A phenylalanine on a β-strand, within reach of both antibody chains, was the landmark of this site on a DUF6968 domain-containing protein from Blastococcus saxobsidens. Around it lay a second phenylalanine, a glycine-rich strand and an acidic loop.

The target sequence was: MTMVQQLGQVVAERRLEAVAADGTRTPVTVLIGAPVPDPAGGGDWFCPHRVDGLGEDSAGGAFGVDSLQALLLSVHALRLGLDQRAEEASVRLEWLGLPDTGLTVPPPFLGLRPRG

The starting antibody Fv was: VH: DVKLVESGGGLVKLGGSLKLSCAASGFTIDDFSMSWVRQTPEKRLELVATIMSVLGFIYHPDTMKGRFTISRDNAKNTLYLQMSSLKSEDTALYYCARSHGDSHRVIAYWGQGTTLTVSS VL: DVVMTQTPLSLPVSLGDPASISCRSSQSLLLFLGLTYLHWYLQKPGQSPKLLIYKVSNRASGVPDKFSGSGSGTDFTLKISRVEAEDQGVYFCSQYLQFTLTFGGGTKLEIK

Backbone model:
């Protein structure tokens, strides 16, 4: 179990629903904490996030070279983790009734290099 | 001078529990990322857990989840690893480790290690 | 997980000869602005690991300049220009993408 002691200041929230094959709907909450500088990280920033209600509550995050990159990478990691956990639980995630979490970050904003 | 001294290892039966300690000196423990890394009898190195200075964020690899808990006591400048539901594959030499001053993603200092043996 | 593969597993070397150890990752370690969290450790007999090289090519404090690291992406090399008896031990590479710290299987360097 990956545990987060705390998110710090929560700056964003999204409410989703997990929809099972039998039509059962359960709430899923996504929280994003403010990016913070990593005091030991040589200028790195860390952006925490949390998912409640999709199986066990879970926490994650991402490091970036500035606060915005950390935020964007954290949203990207969050989307990937939600997709994986939804598949494992055999549910579909919906946002506002749409079959999409709305957490996609276009690749140029991630600052990641393609595989060489 | 950075010094890390692990203790609490020993012989434990399958399914048992044990708490490891790491006394740190020469630095303030919550200023750095601290990790437990184990070395198996086959000499392979594996991360067990990390607690970061940033927000006290804790990471456990999936294979360690639910059985191992990293914590720290800043007043005693001590890192802990609580282990439960021990399996034979947990037999290893357990190192306390501290990050490099330039990056939390570099382990720079290792203790002497404390041995855990899990017997049937 | 990112798998780190080292070659060779065993490296017998004559005293004074150069040595080269290879480390390959299962995925690219290259990050934004060329950052690469690829590190090398030496574990001498009976001792704990000690940092040699961090972020591909930076020598840790007190490490002699006979040790050098290079590489990019998935392929990395540690070189020792002249091997001495005190260089014997097991060399490990490691990577640290985000939260996932993994180590190579090690290369045992011995004077023959």

The structures were modeled rather than measured, so every effect on binding should be read as a prediction. Numbering is sequential along each chain; binder residues carry VH or VL, and all others belong to the target.

At the start, the landmark, Phe46, met VH Val54, VH Leu55 and VH Phe57 from CDR-H2 and VL Phe99 from CDR-L3. VH Met52 and VL Gln98 lay against the second ring, Phe63, while CDR-H3 engaged Asp38 and Asp44. Each candidate was made from, and compared with, the best design so far, called the baseline.

The binder was first changed by VH p.Val54Ile and VL p.Leu35Asn, and what followed for predicted binding was enhancement. VH Val54 had touched Phe46 and Phe63; isoleucine, one carbon larger, touched Asp38 and Phe46. VL Leu35 had grazed Val65, whereas asparagine found no lasting partner. The binder also shifted, bringing VH Met52 onto Phe46 and VH Arg105 onto Phe63. Better hydrophobic filling was plausible, but neither mutation could be credited alone. Both entered the baseline.

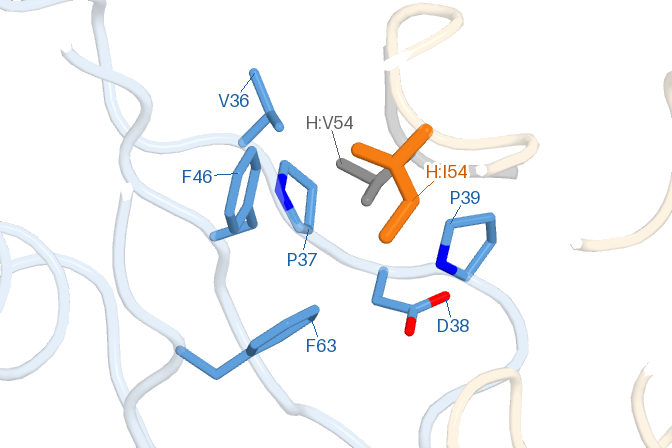
VH p.Val54Ile is shown near Asp38, Phe46 and Phe63, with the old side chain gray, the new one orange and target residues blue. These views use one predicted model apiece and draw its polar contacts as dashes; the text follows the consensus of the predictions, so the two can differ.

Introduced into this binder, VL p.Phe99Tyr was a severe setback for predicted binding. The phenylalanine had rested against Phe46, Gly61 and Phe63, and the variant could not be placed reliably on the target. An added hydroxyl may have been costly in such nonpolar surroundings, though no dependable structure showed this. The baseline was retained.

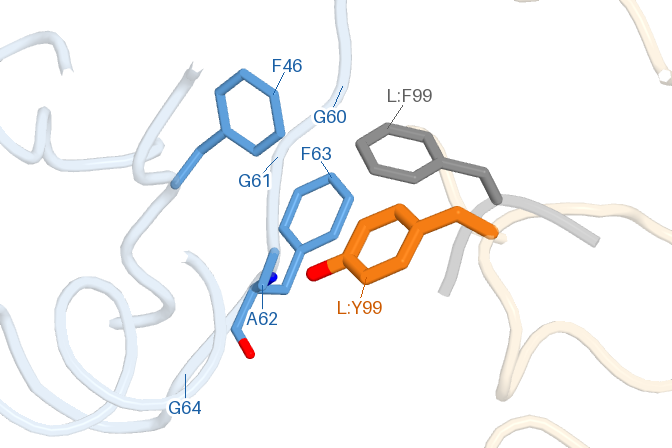
VL p.Phe99Tyr is laid onto the earlier design's pose beside Phe46, Gly61 and Phe63.

Computed affinity after VH p.His104Thr stood above that of the baseline. In CDR-H3, histidine had hydrogen-bonded to Asp38 while pressing against Asp38 and Ala40. Threonine kept just the hydrogen bond. Elsewhere, VH Ile54 gained Pro39 and VL Phe99 gained Gly60, although VH Leu55 left Phe46. A smaller donor perhaps satisfied the aspartate while letting its neighbors settle. The mutation was carried forward.

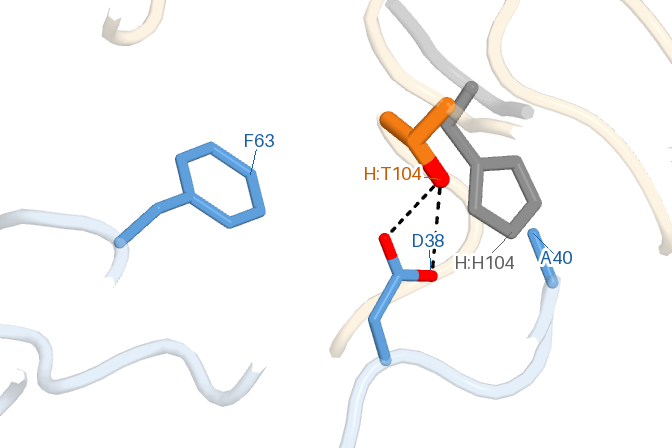
VH p.His104Thr is shown with Asp38, Ala40 and Phe63.

Predicted affinity for the candidate with VH p.Phe57Glu and VL p.Phe99Val went down. VH Phe57 had covered Phe46, Ala59 and Gly60, but glutamate retained only Phe46, and neighboring VH Ile58 lost its hold on Gln6, including a backbone hydrogen bond. Valine at VL 99 scarcely reached the surface that phenylalanine had covered. Either a charge on a nonpolar patch or an undersized side chain could have been responsible. Neither mutation was kept.

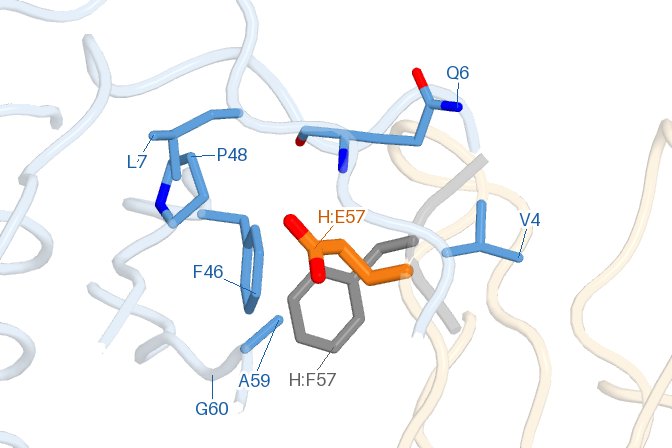
VH p.Phe57Glu is shown with Gln6, Phe46, Ala59 and Gly60.

The VL p.Gly34Phe candidate, set against the baseline, was modeled as a roughly equivalent binder. This CDR-L1 glycine had only brushed Val65, and the new ring lay firmly against it. VL Phe32 also reached Leu73, and VH Leu55 reached Gln6. The added contacts brought no evident benefit, so glycine stayed.

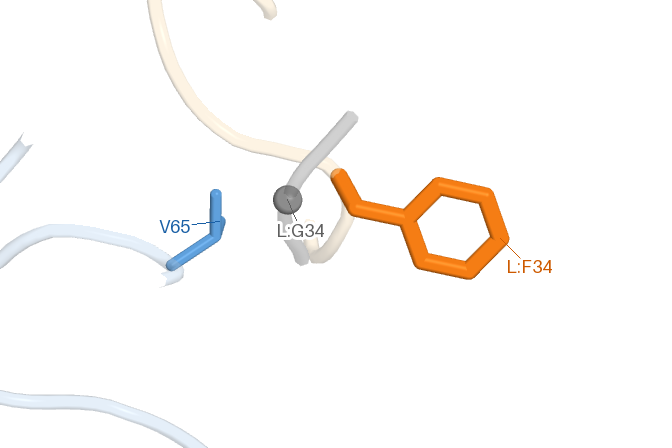
VL p.Gly34Phe is shown beside Val65.

The binder was next changed by VL p.Leu33Tyr and VL p.Tyr37Asp, and the predicted result was heavy impairment. VL Leu33 had made only glancing contact with Val65, but VL Tyr37 had hydrogen-bonded to Asp44. No trustworthy arrangement of the new complex emerged. Replacing a donor with a carboxylate could have repelled Asp44, although the bulkier residue at VL 33 might also have contributed. Both mutations were discarded.

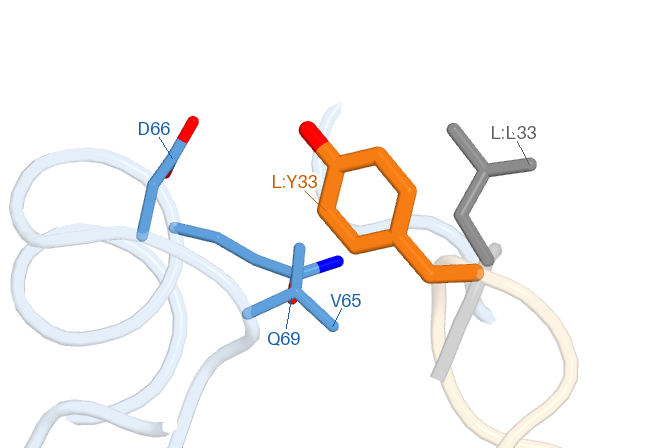
VL p.Leu33Tyr is laid onto the earlier design's pose near Val65, Asp66 and Gln69.

Introduced into the baseline, VL p.Phe32Leu was a neutral change for computed binding. Leucine preserved the ring's contact with Gly111 and added a hydrogen bond between their backbones. VL Phe99 gained Phe63, while VH Ile58 lost its packing against Gln6. These changes may have offset one another, or simply mattered little. The mutation was not adopted.

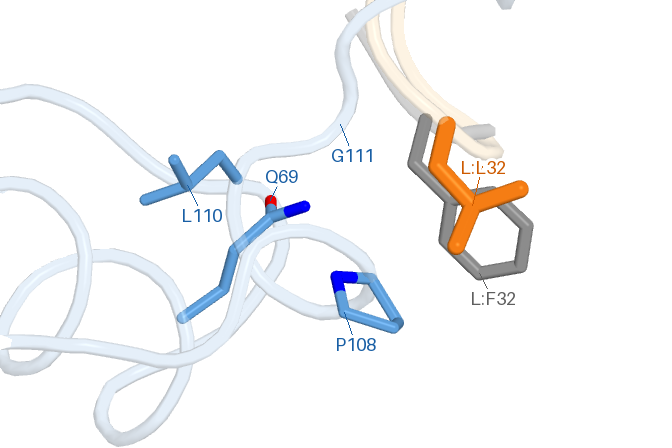
VL p.Phe32Leu is shown with Gln69, Leu110 and Gly111.

Expected affinity after VH p.Asp102Phe stood far below that of the baseline. This CDR-H3 aspartate had merely skimmed Ala40 and Gly41, yet the variant had no convincing placement on the target. Such light contacts did not explain the loss. A large hydrophobic ring might have crowded the target loop or reshaped CDR-H3. Aspartate was retained.

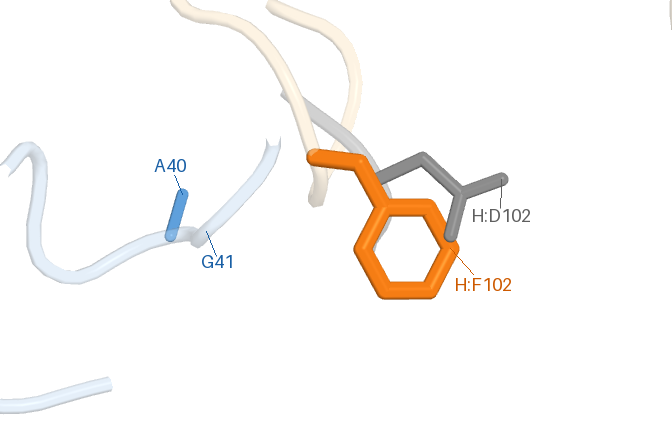
VH p.Asp102Phe is shown beside Ala40 and Gly41.

Predicted affinity for the candidate combining VH p.Phe57Leu and VL p.Phe99Tyr fell. Leucine held Phe46 but gave up Ala59 and Gly60, and VH Ile58 again lost Gln6. This time the tyrosine was accommodated, meeting Phe46, Gly60 and Gly61 as phenylalanine had, so it was not simply too large to fit. Both replacements of VH Phe57 had now shed the same contacts, suggesting a role for its broad ring, though neither was tested alone. The baseline was unchanged.

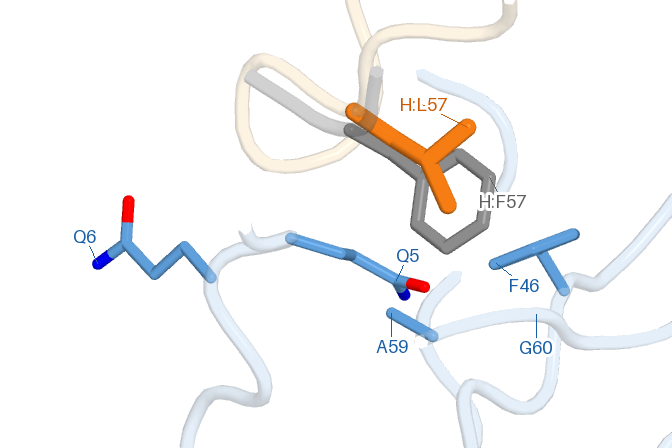
VH p.Phe57Leu is shown with Gln6, Phe46, Ala59 and Gly60.

The VL p.Phe99Leu candidate, set against the baseline, was predicted to be a stronger binder. Leucine covered the same Phe46, Gly60 and Gly61, and VH Phe57 additionally reached Pro48. An aromatic ring was therefore dispensable at VL 99. Glycines leave a strand's backbone exposed, and leucine may have fitted that shallow surface more comfortably while retaining the reach that valine lacked. It joined the baseline.

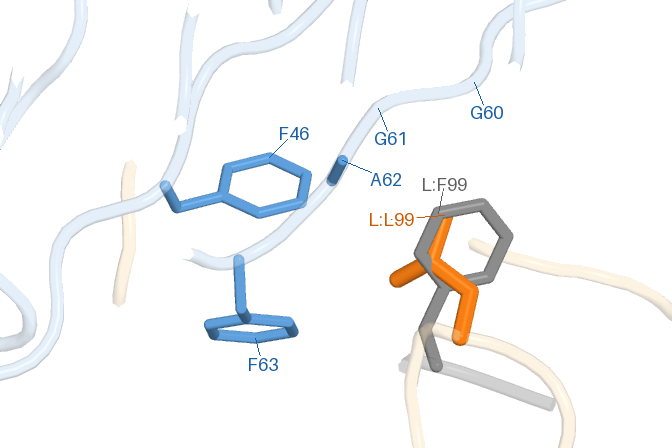
VL p.Phe99Leu is shown with Phe46, Gly60 and Gly61.

The binder was then changed by VL p.Leu99Ile, with no net effect on modeled binding. Isoleucine kept Phe46 and Gly60 but lost Gly61, while VL Leu31 picked up Leu73. At this size, the position seemed to tolerate either branching pattern. Leucine remained.

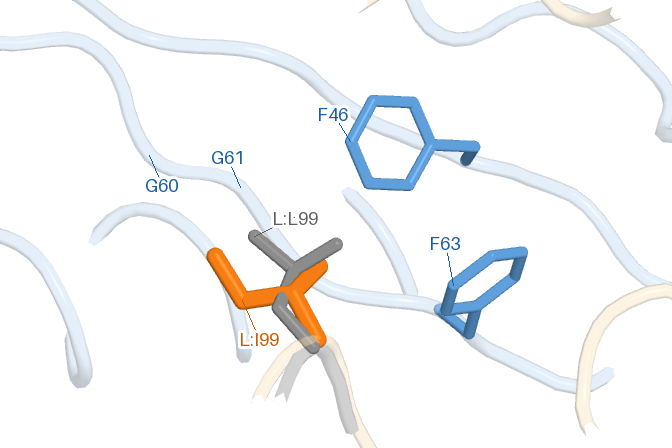
VL p.Leu99Ile is shown with Phe46, Gly60, Gly61 and Phe63.

Introduced into this binder, VH p.Ile58Pro was a setback for predicted binding. The isoleucine backbone had hydrogen-bonded to Gln6, whereas proline made only faint contact there. Proline lacks an amide hydrogen and restricts backbone geometry, and either property could have cost the bond. The mutation was dropped.

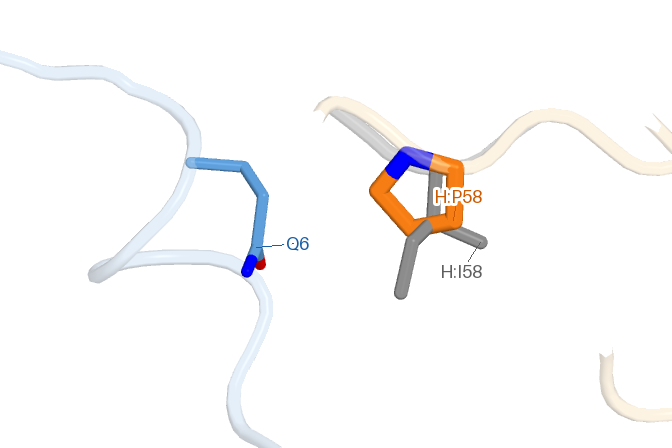
VH p.Ile58Pro is shown beside Gln6.

Computed affinity after VH p.Gly101Ser stood about level with that of the baseline. Glycine and serine alike only grazed Ala40, so this part of CDR-H3 apparently had room for a small side chain but offered its hydroxyl no target partner. Glycine was kept.

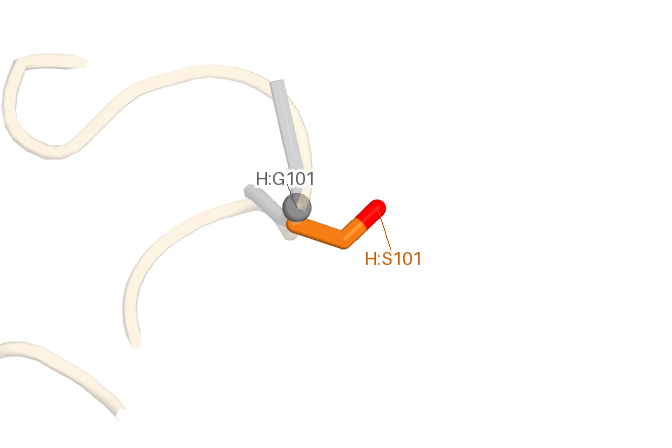
VH p.Gly101Ser is shown with no target residue close enough to be drawn.

Predicted affinity for the VH p.Met52Thr candidate went down. Methionine had spanned Phe46 and Phe63, but threonine made no persistent contact with the target, and VH Leu55 lost Pro48. A long, flexible, sulfur-containing side chain packs well against aromatic rings, and the short, polar replacement probably could not reach them. Methionine stayed.

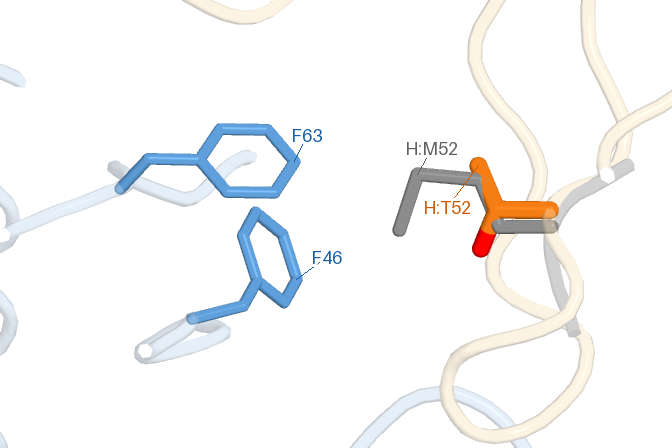
VH p.Met52Thr is shown with Phe46 and Phe63.

The VH p.Gly56Asn candidate, set against the baseline, was an equivalent binder by prediction. Both residues sat at the fringe of Gln6, and a new contact between VL Leu31 and Leu73 again brought no clear gain. Asparagine often tolerates the backbone shapes that glycine adopts in turns, which may explain its acceptance in CDR-H2. It was not carried forward.

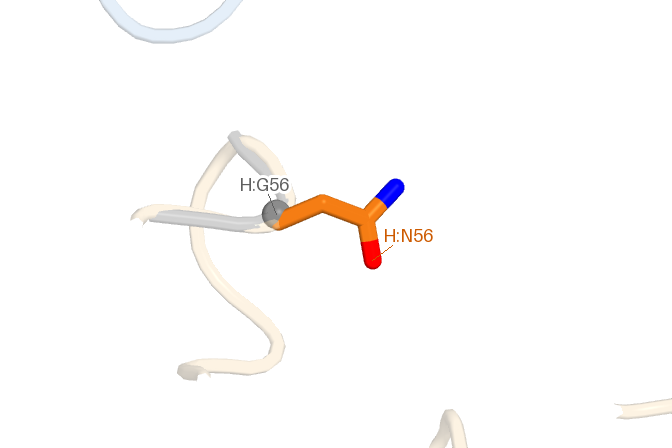
VH p.Gly56Asn is shown without target residues, none being near enough to draw.

The binder was changed by VL p.Phe32Ser, and no net effect on expected binding followed. In this baseline the phenylalanine only brushed Gln69 and Gly111, and serine was similarly loose beside Val65 and Gln69. With leucine also neutral earlier, the ring appeared to contribute little. The baseline stood.

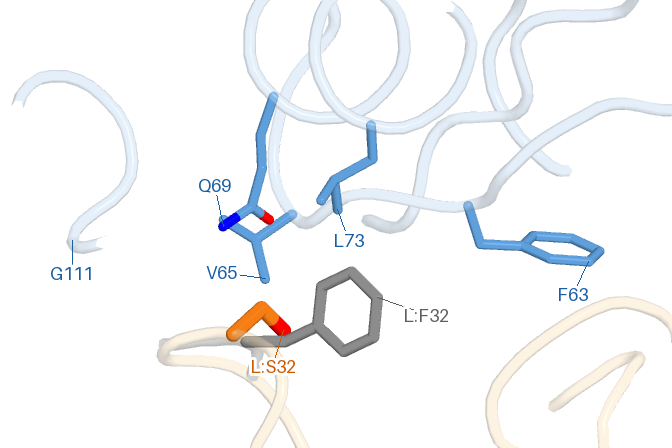
VL p.Phe32Ser is shown with Val65, Gln69 and Gly111.

The best design overall carried VH p.Val54Ile, VH p.His104Thr, VL p.Leu35Asn and VL p.Phe99Leu. It was predicted to bind far better than the starting Fv, with a confidently modeled interface.

Its sequence was: VH: DVKLVESGGGLVKLGGSLKLSCAASGFTIDDFSMSWVRQTPEKRLELVATIMSILGFIYHPDTMKGRFTISRDNAKNTLYLQMSSLKSEDTALYYCARSHGDSTRVIAYWGQGTTLTVSS VL: DVVMTQTPLSLPVSLGDPASISCRSSQSLLLFLGNTYLHWYLQKPGQSPKLLIYKVSNRASGVPDKFSGSGSGTDFTLKISRVEAEDQGVYFCSQYLQLTLTFGGGTKLEIK

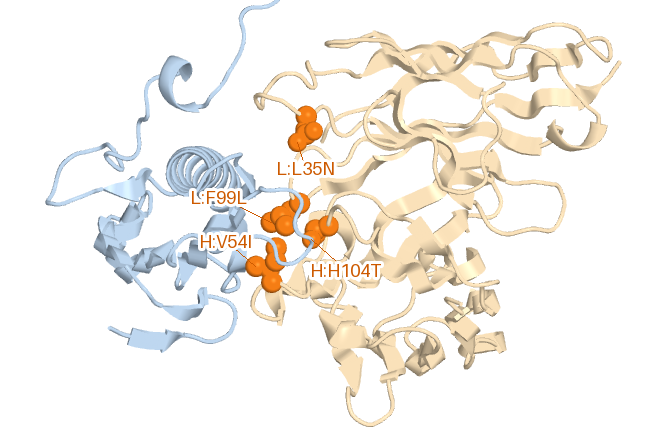
The whole final complex is shown with the target pale blue, the binder pale orange and the side chains that differ from the start as orange spheres.

Taken together, the predictions favored a hydrophobic cover over Phe46, Phe63 and the glycine-rich strand. It came from a long methionine at VH 52, aliphatic residues at VH 54 and VH 55, probably an aromatic ring at VH 57, and leucine or isoleucine at VL 99. Around this core they favored polar partners for the acidic loop: a compact donor at VH 104 for Asp38, with VH Arg105 forming a salt bridge and VL Tyr37 a hydrogen bond to Asp44. Hydrogen bonds from the VH Ile58 backbone to Gln6 and from VL Gln98 to the Phe63 backbone completed the interface, although VH Leu55, VH Arg105 and VL Gln98 were never varied.

The predictions disfavored a short polar residue at VH 52, proline at VH 58, a bulky ring at VH 102 and tyrosine at VL 99. Paired mutations also cautioned, less directly, against losing the VH 57 ring, shrinking VL 99 to valine or placing an acid opposite Asp44. Changes at VL 32, VL 34, VH 56 and VH 101 made little predicted difference, suggesting that fit over the aromatic core and acidic loop mattered more than extra contact at the rim.